The nanobody covered a largely helical surface of its target, where hydrophobic and basic side chains lay beside a short stretch of strand. The target was the Ribonucleases P/MRP subunit Pop8-like domain-containing protein of Arctia plantaginis, possibly a single domain of it.

Target sequence: MSSQYYYLDIETSTELNALTVRRSIEVAAKSIFGECGAAELNVDVLRSEGRRALLRVHEEKLRKLWAALTLAASELRVLKHSPSLQALI

Starting nanobody: EVQLVESGGGVVQPGGSLRLSCAASGSISDDNVMAWYRQAPGKQRELVALIIDDEPYGSADSVKGRFTISRVNAKDTVYLQMNSLRPEDTALYYCYMFEFGRYGPEQYWGQGTLVTVSS

All structures and binding effects were computed, and none was tested by experiment. Numbering ran sequentially along each chain, without an antibody scheme. Every substitution was in the binder, and each variant was built on and compared with the reference, the best design up to that point.

Variant 1 combined p.Phe98Leu and p.Pro105Ala in CDR3. Both original residues rested on target Trp66, and the proline also reached target Val78. The predicted call was enhanced binding, and this became the reference. Leu98 lay against target Thr70, while Ala105 kept only Trp66. Smaller side chains may have eased crowding around the tryptophan.

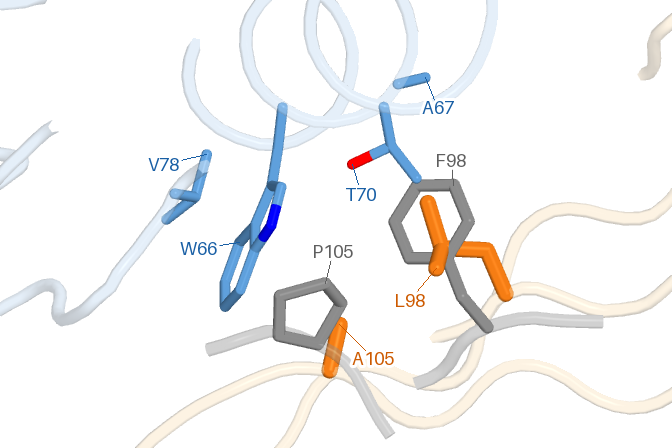
The p.Phe98Leu and p.Pro105Ala sites, with old side chains gray, new ones orange, and target Trp66, Thr70 and Val78 blue. Only one of the repeated predictions is pictured each time, with dashes for its possible hydrogen bonds; the text goes by what most predictions agree on, which may be fewer bonds.

Variant 2 carried p.Asp31His (CDR1), p.Ser59Thr (CDR2) and p.Phe100Tyr (CDR3). Asp31 had formed a salt bridge with target Arg63, Ser59 had grazed target Ser31, and Phe100 had leaned on target Arg63 and Trp66. The modelled binder appeared to bind less tightly. His31 and Tyr100 both hydrogen-bonded to Arg63, which probably did not repay the lost charge pair. Thr59 made no lasting contact.

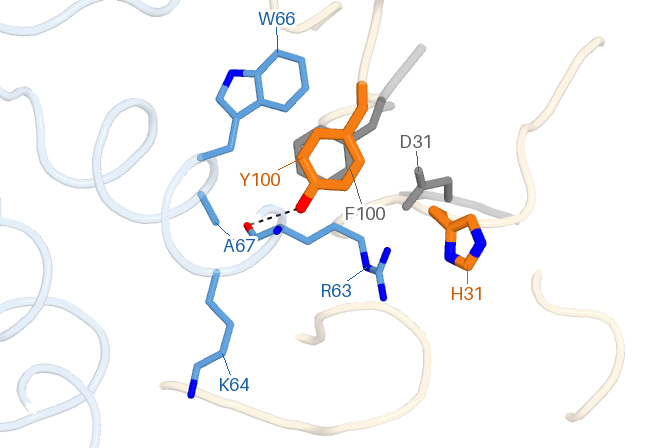
Substitutions p.Phe100Tyr and p.Asp31His beside target Arg63 and Trp66.

Variant 3 paired p.Phe100Asp with p.Gly104Met in CDR3. Phe100 had covered target Arg63 and Trp66, while Gly104 had brushed target Trp66 and His81. The annotation was worse predicted binding. Asp100 kept Trp66 but lost Arg63 despite their opposite charges, and Met104 remained peripheral. The site at position 100 seemed to prefer a nonpolar side chain.

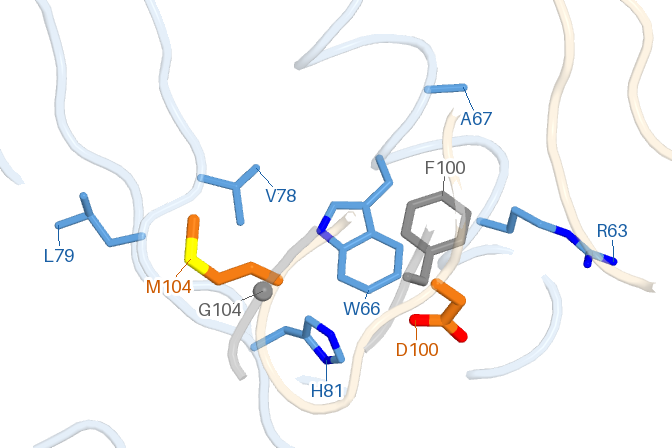
Substitutions p.Phe100Asp and p.Gly104Met with target Arg63, Trp66 and His81.

Variant 4 introduced p.Asp31Asn, p.Gly101Arg and p.Arg102Glu. Asp31 had paired with target Arg63. In CDR3, Gly101 had a backbone hydrogen bond to target His81, which Arg102 only skimmed. The prediction was essentially unchanged binding, so the reference stood. Asn31 hydrogen-bonded to Arg63 and Glu102 took over the backbone bond to His81, perhaps an even exchange.

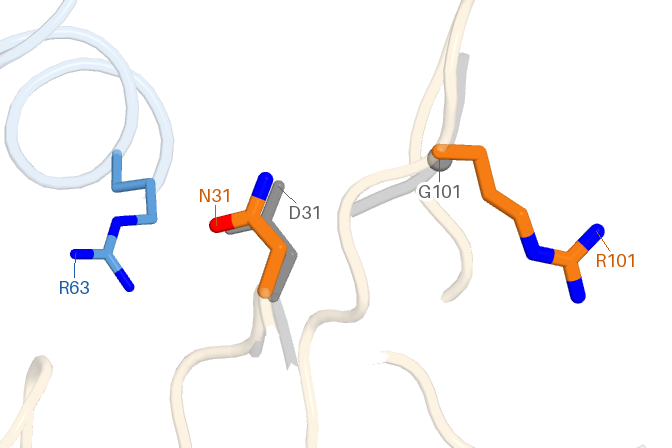
Substitutions p.Asp31Asn and p.Gly101Arg with target Arg63.

Variant 5 joined p.Ser59His to p.Gly104Met. The serine had lightly touched target Ser31, and the glycine target Trp66 and His81. In the model it appeared to bind about as tightly, and it was not kept. His59 hydrogen-bonded to the backbone of target Ser31 and met target Ile32, and CDR3 gained backbone bonds to His81. These additions left the flat result unexplained.

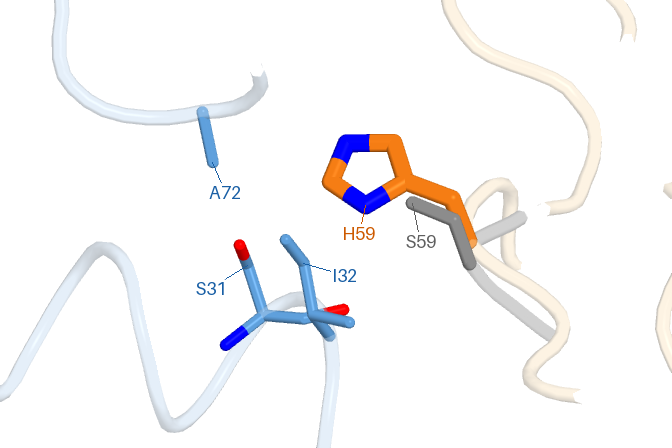
Substitution p.Ser59His near target Ser31 and Ile32.

Variant 6 carried p.Gly101Asn and p.Tyr103Ala. Gly101 had bonded through its backbone to target His81, and Tyr103 had hovered by target Leu79, Lys80 and His81. It was predicted to bind no differently and was set aside. Asn101 only grazed His81 and Ala103 lost contact, suggesting that this loop tip contributed little at this stage.

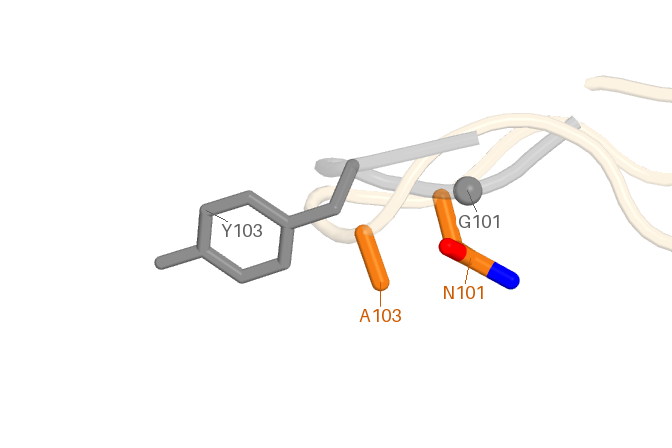
Substitutions p.Gly101Asn and p.Tyr103Ala, with no target residue near enough to draw.

Variant 7 combined p.Phe100Tyr and p.Tyr103Pro. Phe100 had sat against target Arg63 and Trp66, and Tyr103 loosely along the target strand. The predicted call was sharply reduced binding. The binder could not be placed reliably, so no new contacts could be read. Proline, which restricts the backbone and lacks an amide hydrogen, may have distorted CDR3, and the hydroxyl at position 100 may also have hurt.

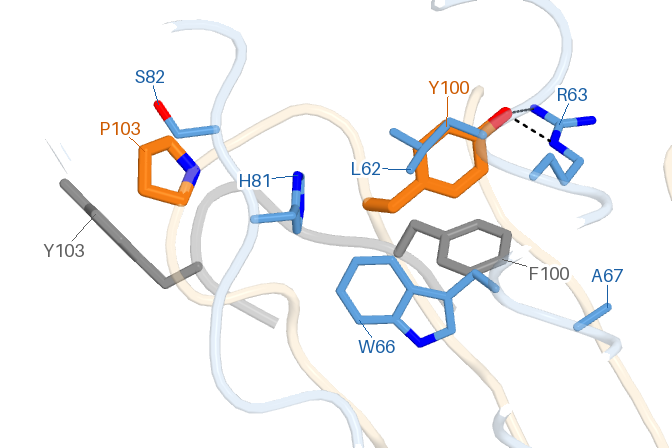
Substitutions p.Phe100Tyr and p.Tyr103Pro with target Arg63, Trp66 and His81.

Variant 8 brought p.Ile52Ala and p.Gly58Phe in CDR2 together with p.Phe100Gln. Ile52 had contacted target Phe33 and Lys64, Gly58 had skirted target Ser31 and Ile32, and Phe100 had covered target Arg63 and Trp66. Modelled binding appeared far weaker, with no dependable docking arrangement. Lost hydrophobic surface and added bulk at a glycine were both plausible causes.

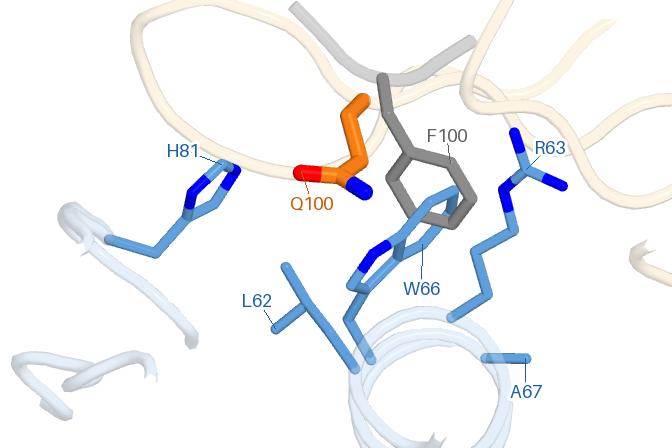
Substitution p.Phe100Gln among target Leu62, Arg63 and Trp66.

Variant 9 made p.Ala105Phe and p.Gln107Leu in CDR3, where the alanine had met target Trp66 and the glutamine had just reached target Thr70. The annotation was no real change in predicted binding, and the reference stayed. Both new residues kept the same partners, so the extra hydrophobic surface apparently found little more to cover.

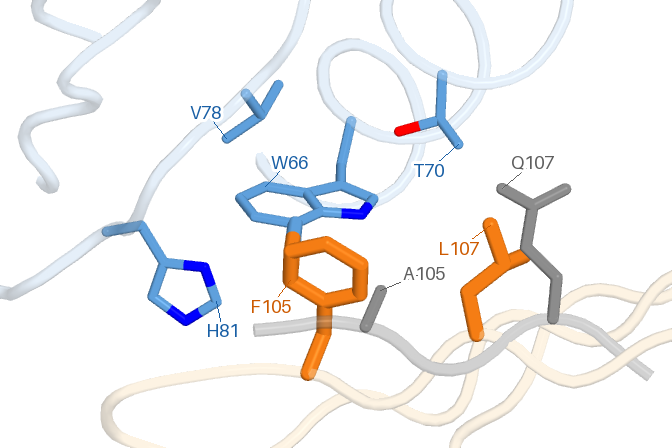
Substitutions p.Ala105Phe and p.Gln107Leu beside target Trp66 and Thr70.

Variant 10 paired p.Tyr96Gly with p.Arg102Glu. Tyr96, at the base of CDR3, had pressed on target Leu71, and Arg102 had skimmed target His81. The prediction was greatly enhanced binding, and this became the reference. Gly96 had no stable contact, but Glu102 and binder Tyr103 formed backbone hydrogen bonds with His81, and binder Leu98 reached target Ala67. Removing the ring may have let the loop settle against the strand, although neither substitution was tested alone.

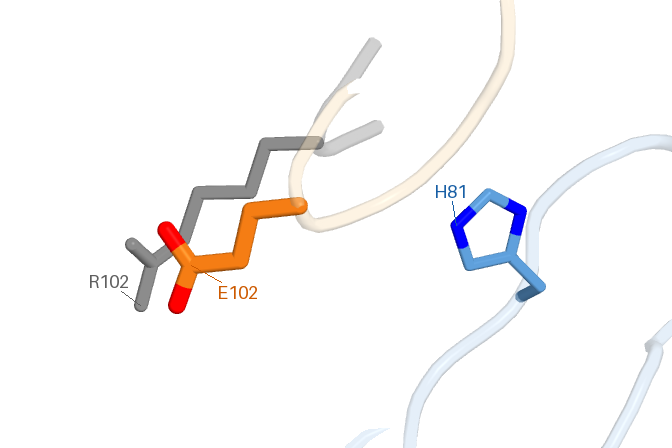
Substitution p.Arg102Glu beside target His81.

Variant 11 carried the reversion p.Gly96Tyr with p.Tyr103Ile. Gly96 had been clear of the target, while Tyr103 had bonded backbone to backbone with target His81 and rested on target Ser82. The modelled binder appeared to bind far less tightly. Tyr96 regained target Leu71, and Ile103 kept a backbone bond to His81 but lost Ser82. This fitted the idea that bulk at position 96 was costly even when it made contact.

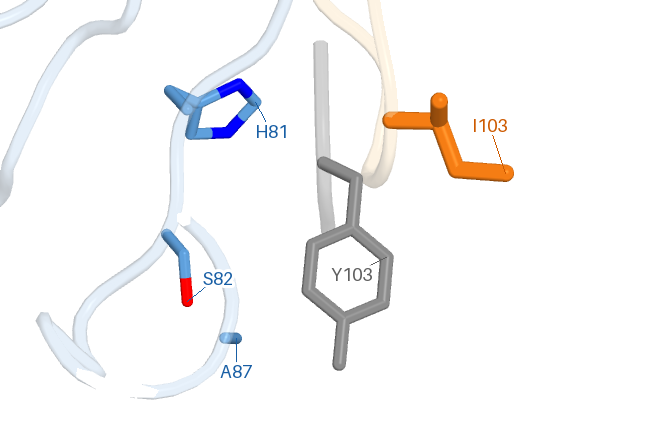
Substitution p.Tyr103Ile near target His81 and Ser82.

Variant 12 altered CDR2 with p.Ile52Gln, p.Asp53Asn and p.Tyr57Arg. Ile52 had touched target Lys64, Asp53 had formed a salt bridge with target Arg63, and Tyr57 had covered target Ile32 and Phe33 while hydrogen-bonding to Lys64. Predicted binding was far worse, and no trustworthy placement emerged. Removing an acid and adding arginine probably suited this basic, partly hydrophobic patch poorly.

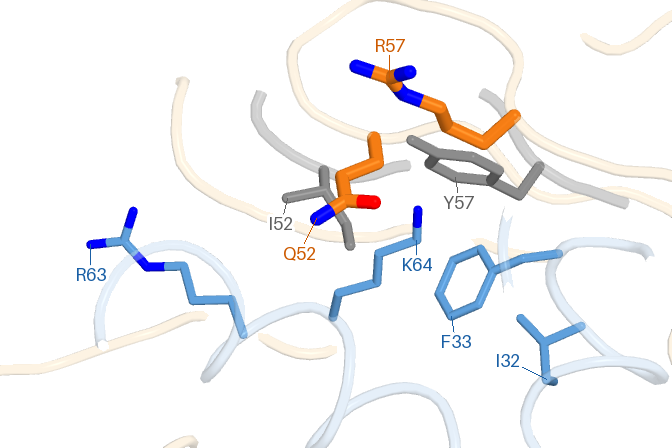
Substitutions p.Tyr57Arg and p.Ile52Gln with target Ile32, Phe33 and Lys64.

Variant 13 combined p.Phe100Ile and p.Tyr103Ile. Phe100 had engaged target Arg63 and Trp66, and Tyr103 target His81 and Ser82. The predicted call was about the same binding, and the reference was retained. Ile100 held both partners, and Ile103 preserved the backbone pairing with His81. Neither position seemed to require an aromatic ring.

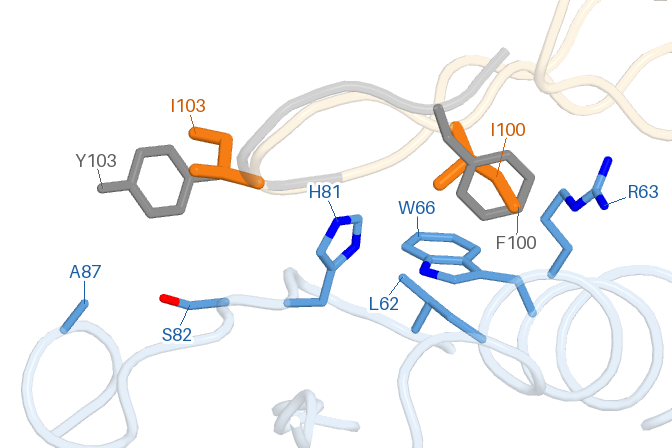
Substitutions p.Phe100Ile and p.Tyr103Ile with target Arg63, Trp66 and His81.

Variant 14 joined p.Asp31Asn to p.Tyr103Ile, changing a charged partner of target Arg63 and the ring lying on target Ser82. In the model it appeared to bind much less tightly. Asn31 scarcely reached Arg63, while Ile103 stayed bonded to target His81. The lost salt bridge was the likelier cause, though variant 4 had tolerated that loss in a different background.

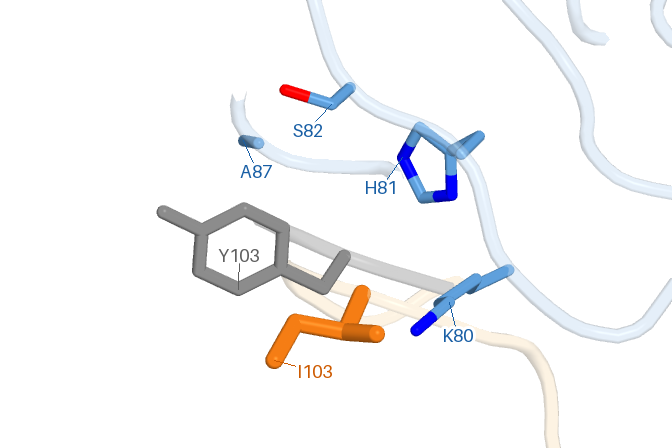
Substitution p.Tyr103Ile beside target Lys80, His81 and Ser82.

Variant 15 carried p.Asp31Asn and p.Ile52Val, at residues that had engaged target Arg63 and Lys64, respectively. The annotation was far worse predicted binding. Asn31 hydrogen-bonded to Arg63 and Val52 touched both basic residues, but binder Glu102 and Tyr103 lost their bonds to target His81. The charge pair may have helped to hold this reference in register.

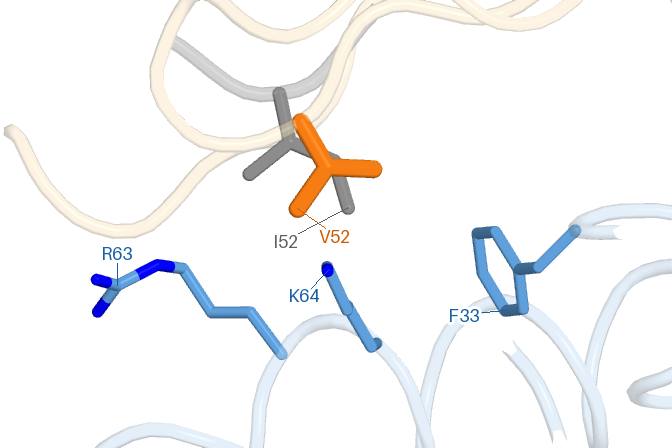
Substitution p.Ile52Val among target Phe33, Arg63 and Lys64.

Variant 16 introduced p.Tyr103Gln and p.Ala105Gln. Tyr103 had lain along target His81 and Ser82, and Ala105 against target Trp66. The prediction was strongly reduced binding. Gln105 added a hydrogen bond to target Thr70, but binder positions 102 and 103 lost their backbone bonds to His81. The new polar contact apparently could not replace the strand pairing.

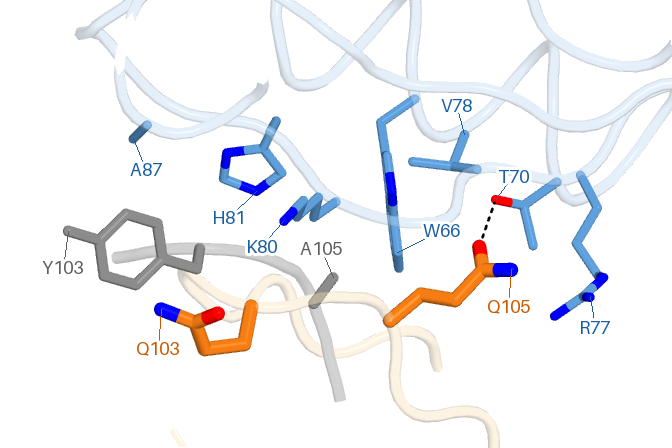
Substitutions p.Ala105Gln and p.Tyr103Gln with target Trp66, Thr70 and His81.

Variant 17 combined p.Asp53Gly, p.Leu98Ile and p.Phe100Leu. Asp53 had paired with target Arg63, Leu98 had covered target Ala67 and Thr70, and Phe100 target Arg63 and Trp66. The modelled binder appeared to hold far less tightly. Gly53 lost contact, Ile98 shifted to target Leu71, and Leu100 kept its partners. Loss of the salt bridge probably contributed, as may the loss of bonds from binder Glu102 and Tyr103 to target His81.

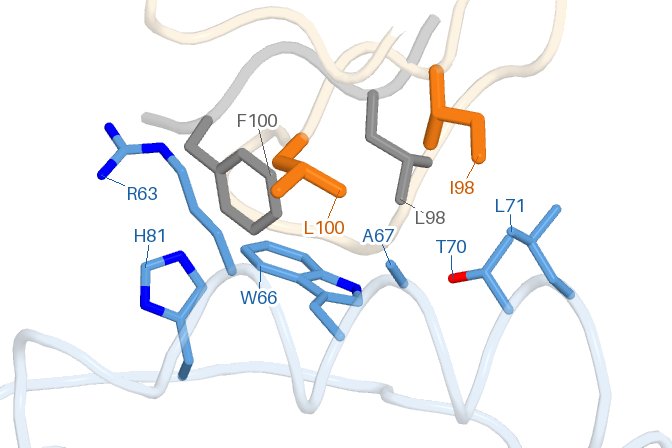
Substitutions p.Phe100Leu and p.Leu98Ile near target Trp66, Thr70 and Leu71.

Variant 18 carried p.Ala35Phe in CDR1 with p.Phe100Ile and p.Gly101Arg. Ala35 had only just reached target Leu71, Phe100 had leaned on target Arg63 and Trp66, and Gly101 had bonded to target His81. It was predicted to bind better and became the reference. Phe35 settled on Leu71, Ile100 and Arg101 preserved the earlier contacts, and binder Asn32 and Val33 newly engaged Arg63. Filling space beside Leu71 plausibly helped, but that effect was not isolated.

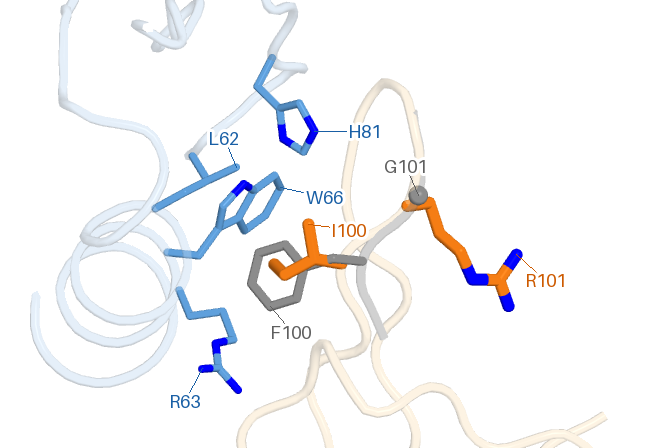
Substitutions p.Phe100Ile and p.Gly101Arg with target Arg63, Trp66 and His81.

Variant 19 paired p.Asp31Tyr with p.Arg101Pro. Asp31 had its salt bridge to target Arg63, and Arg101 a backbone bond to target His81. The predicted call was greatly reduced binding. Tyr31 and its binder neighbours Asn32 and Val33 all disengaged from Arg63. Pro101 kept its bond to His81, but binder Tyr103 did not. The missing charge and a stiffer loop could each have contributed.

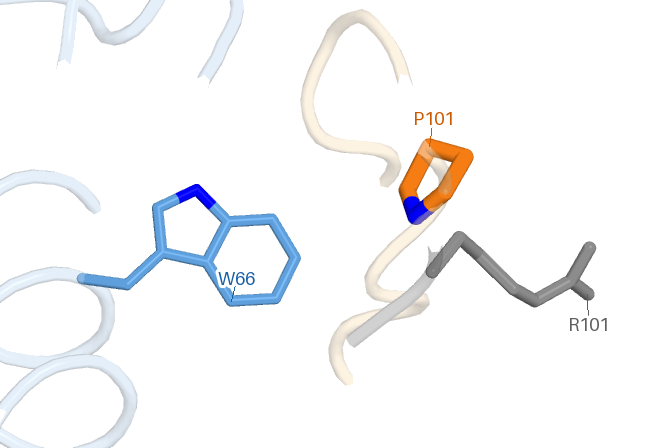
Substitution p.Arg101Pro with target Trp66.

The best design overall was variant 18, with a confidently modelled interface and far better predicted binding than the start. It carried p.Ala35Phe, p.Tyr96Gly, p.Phe98Leu, p.Phe100Ile, p.Gly101Arg, p.Arg102Glu and p.Pro105Ala.

Final nanobody: EVQLVESGGGVVQPGGSLRLSCAASGSISDDNVMFWYRQAPGKQRELVALIIDDEPYGSADSVKGRFTISRVNAKDTVYLQMNSLRPEDTALYYCGMLEIREYGAEQYWGQGTLVTVSS

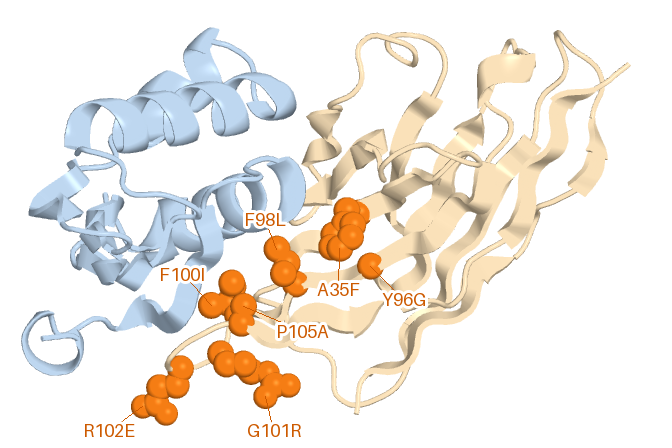
The whole final complex, with the target pale blue, the binder pale orange, and side chains that differ from the start as orange spheres.

The predictions favored aspartates at binder positions 31 and 53, both facing target Arg63. They also favored hydrophobic cover for the helices: binder Phe35, Tyr37 and Leu47 on target Leu71, binder Leu50, Ile52 and Tyr57 across target Ile32, Phe33 and Lys64, and binder Leu98 on target Ala67 and Thr70. Against target Trp66, phenylalanine or isoleucine served at position 100, and alanine sufficed at 105. The best models combined glycine at 96 with backbone hydrogen bonds from binder residues 101 to 104 to target His81, where loop shape seemed to matter more than any particular side chain.

Because substitutions always came in groups, the warnings remained inferences. The predictions generally disfavored neutralizing either aspartate, placing polar groups at 100, restoring tyrosine at 96, stripping hydrophobic residues from CDR2, and introducing prolines or other changes that could pull CDR3 off the target strand.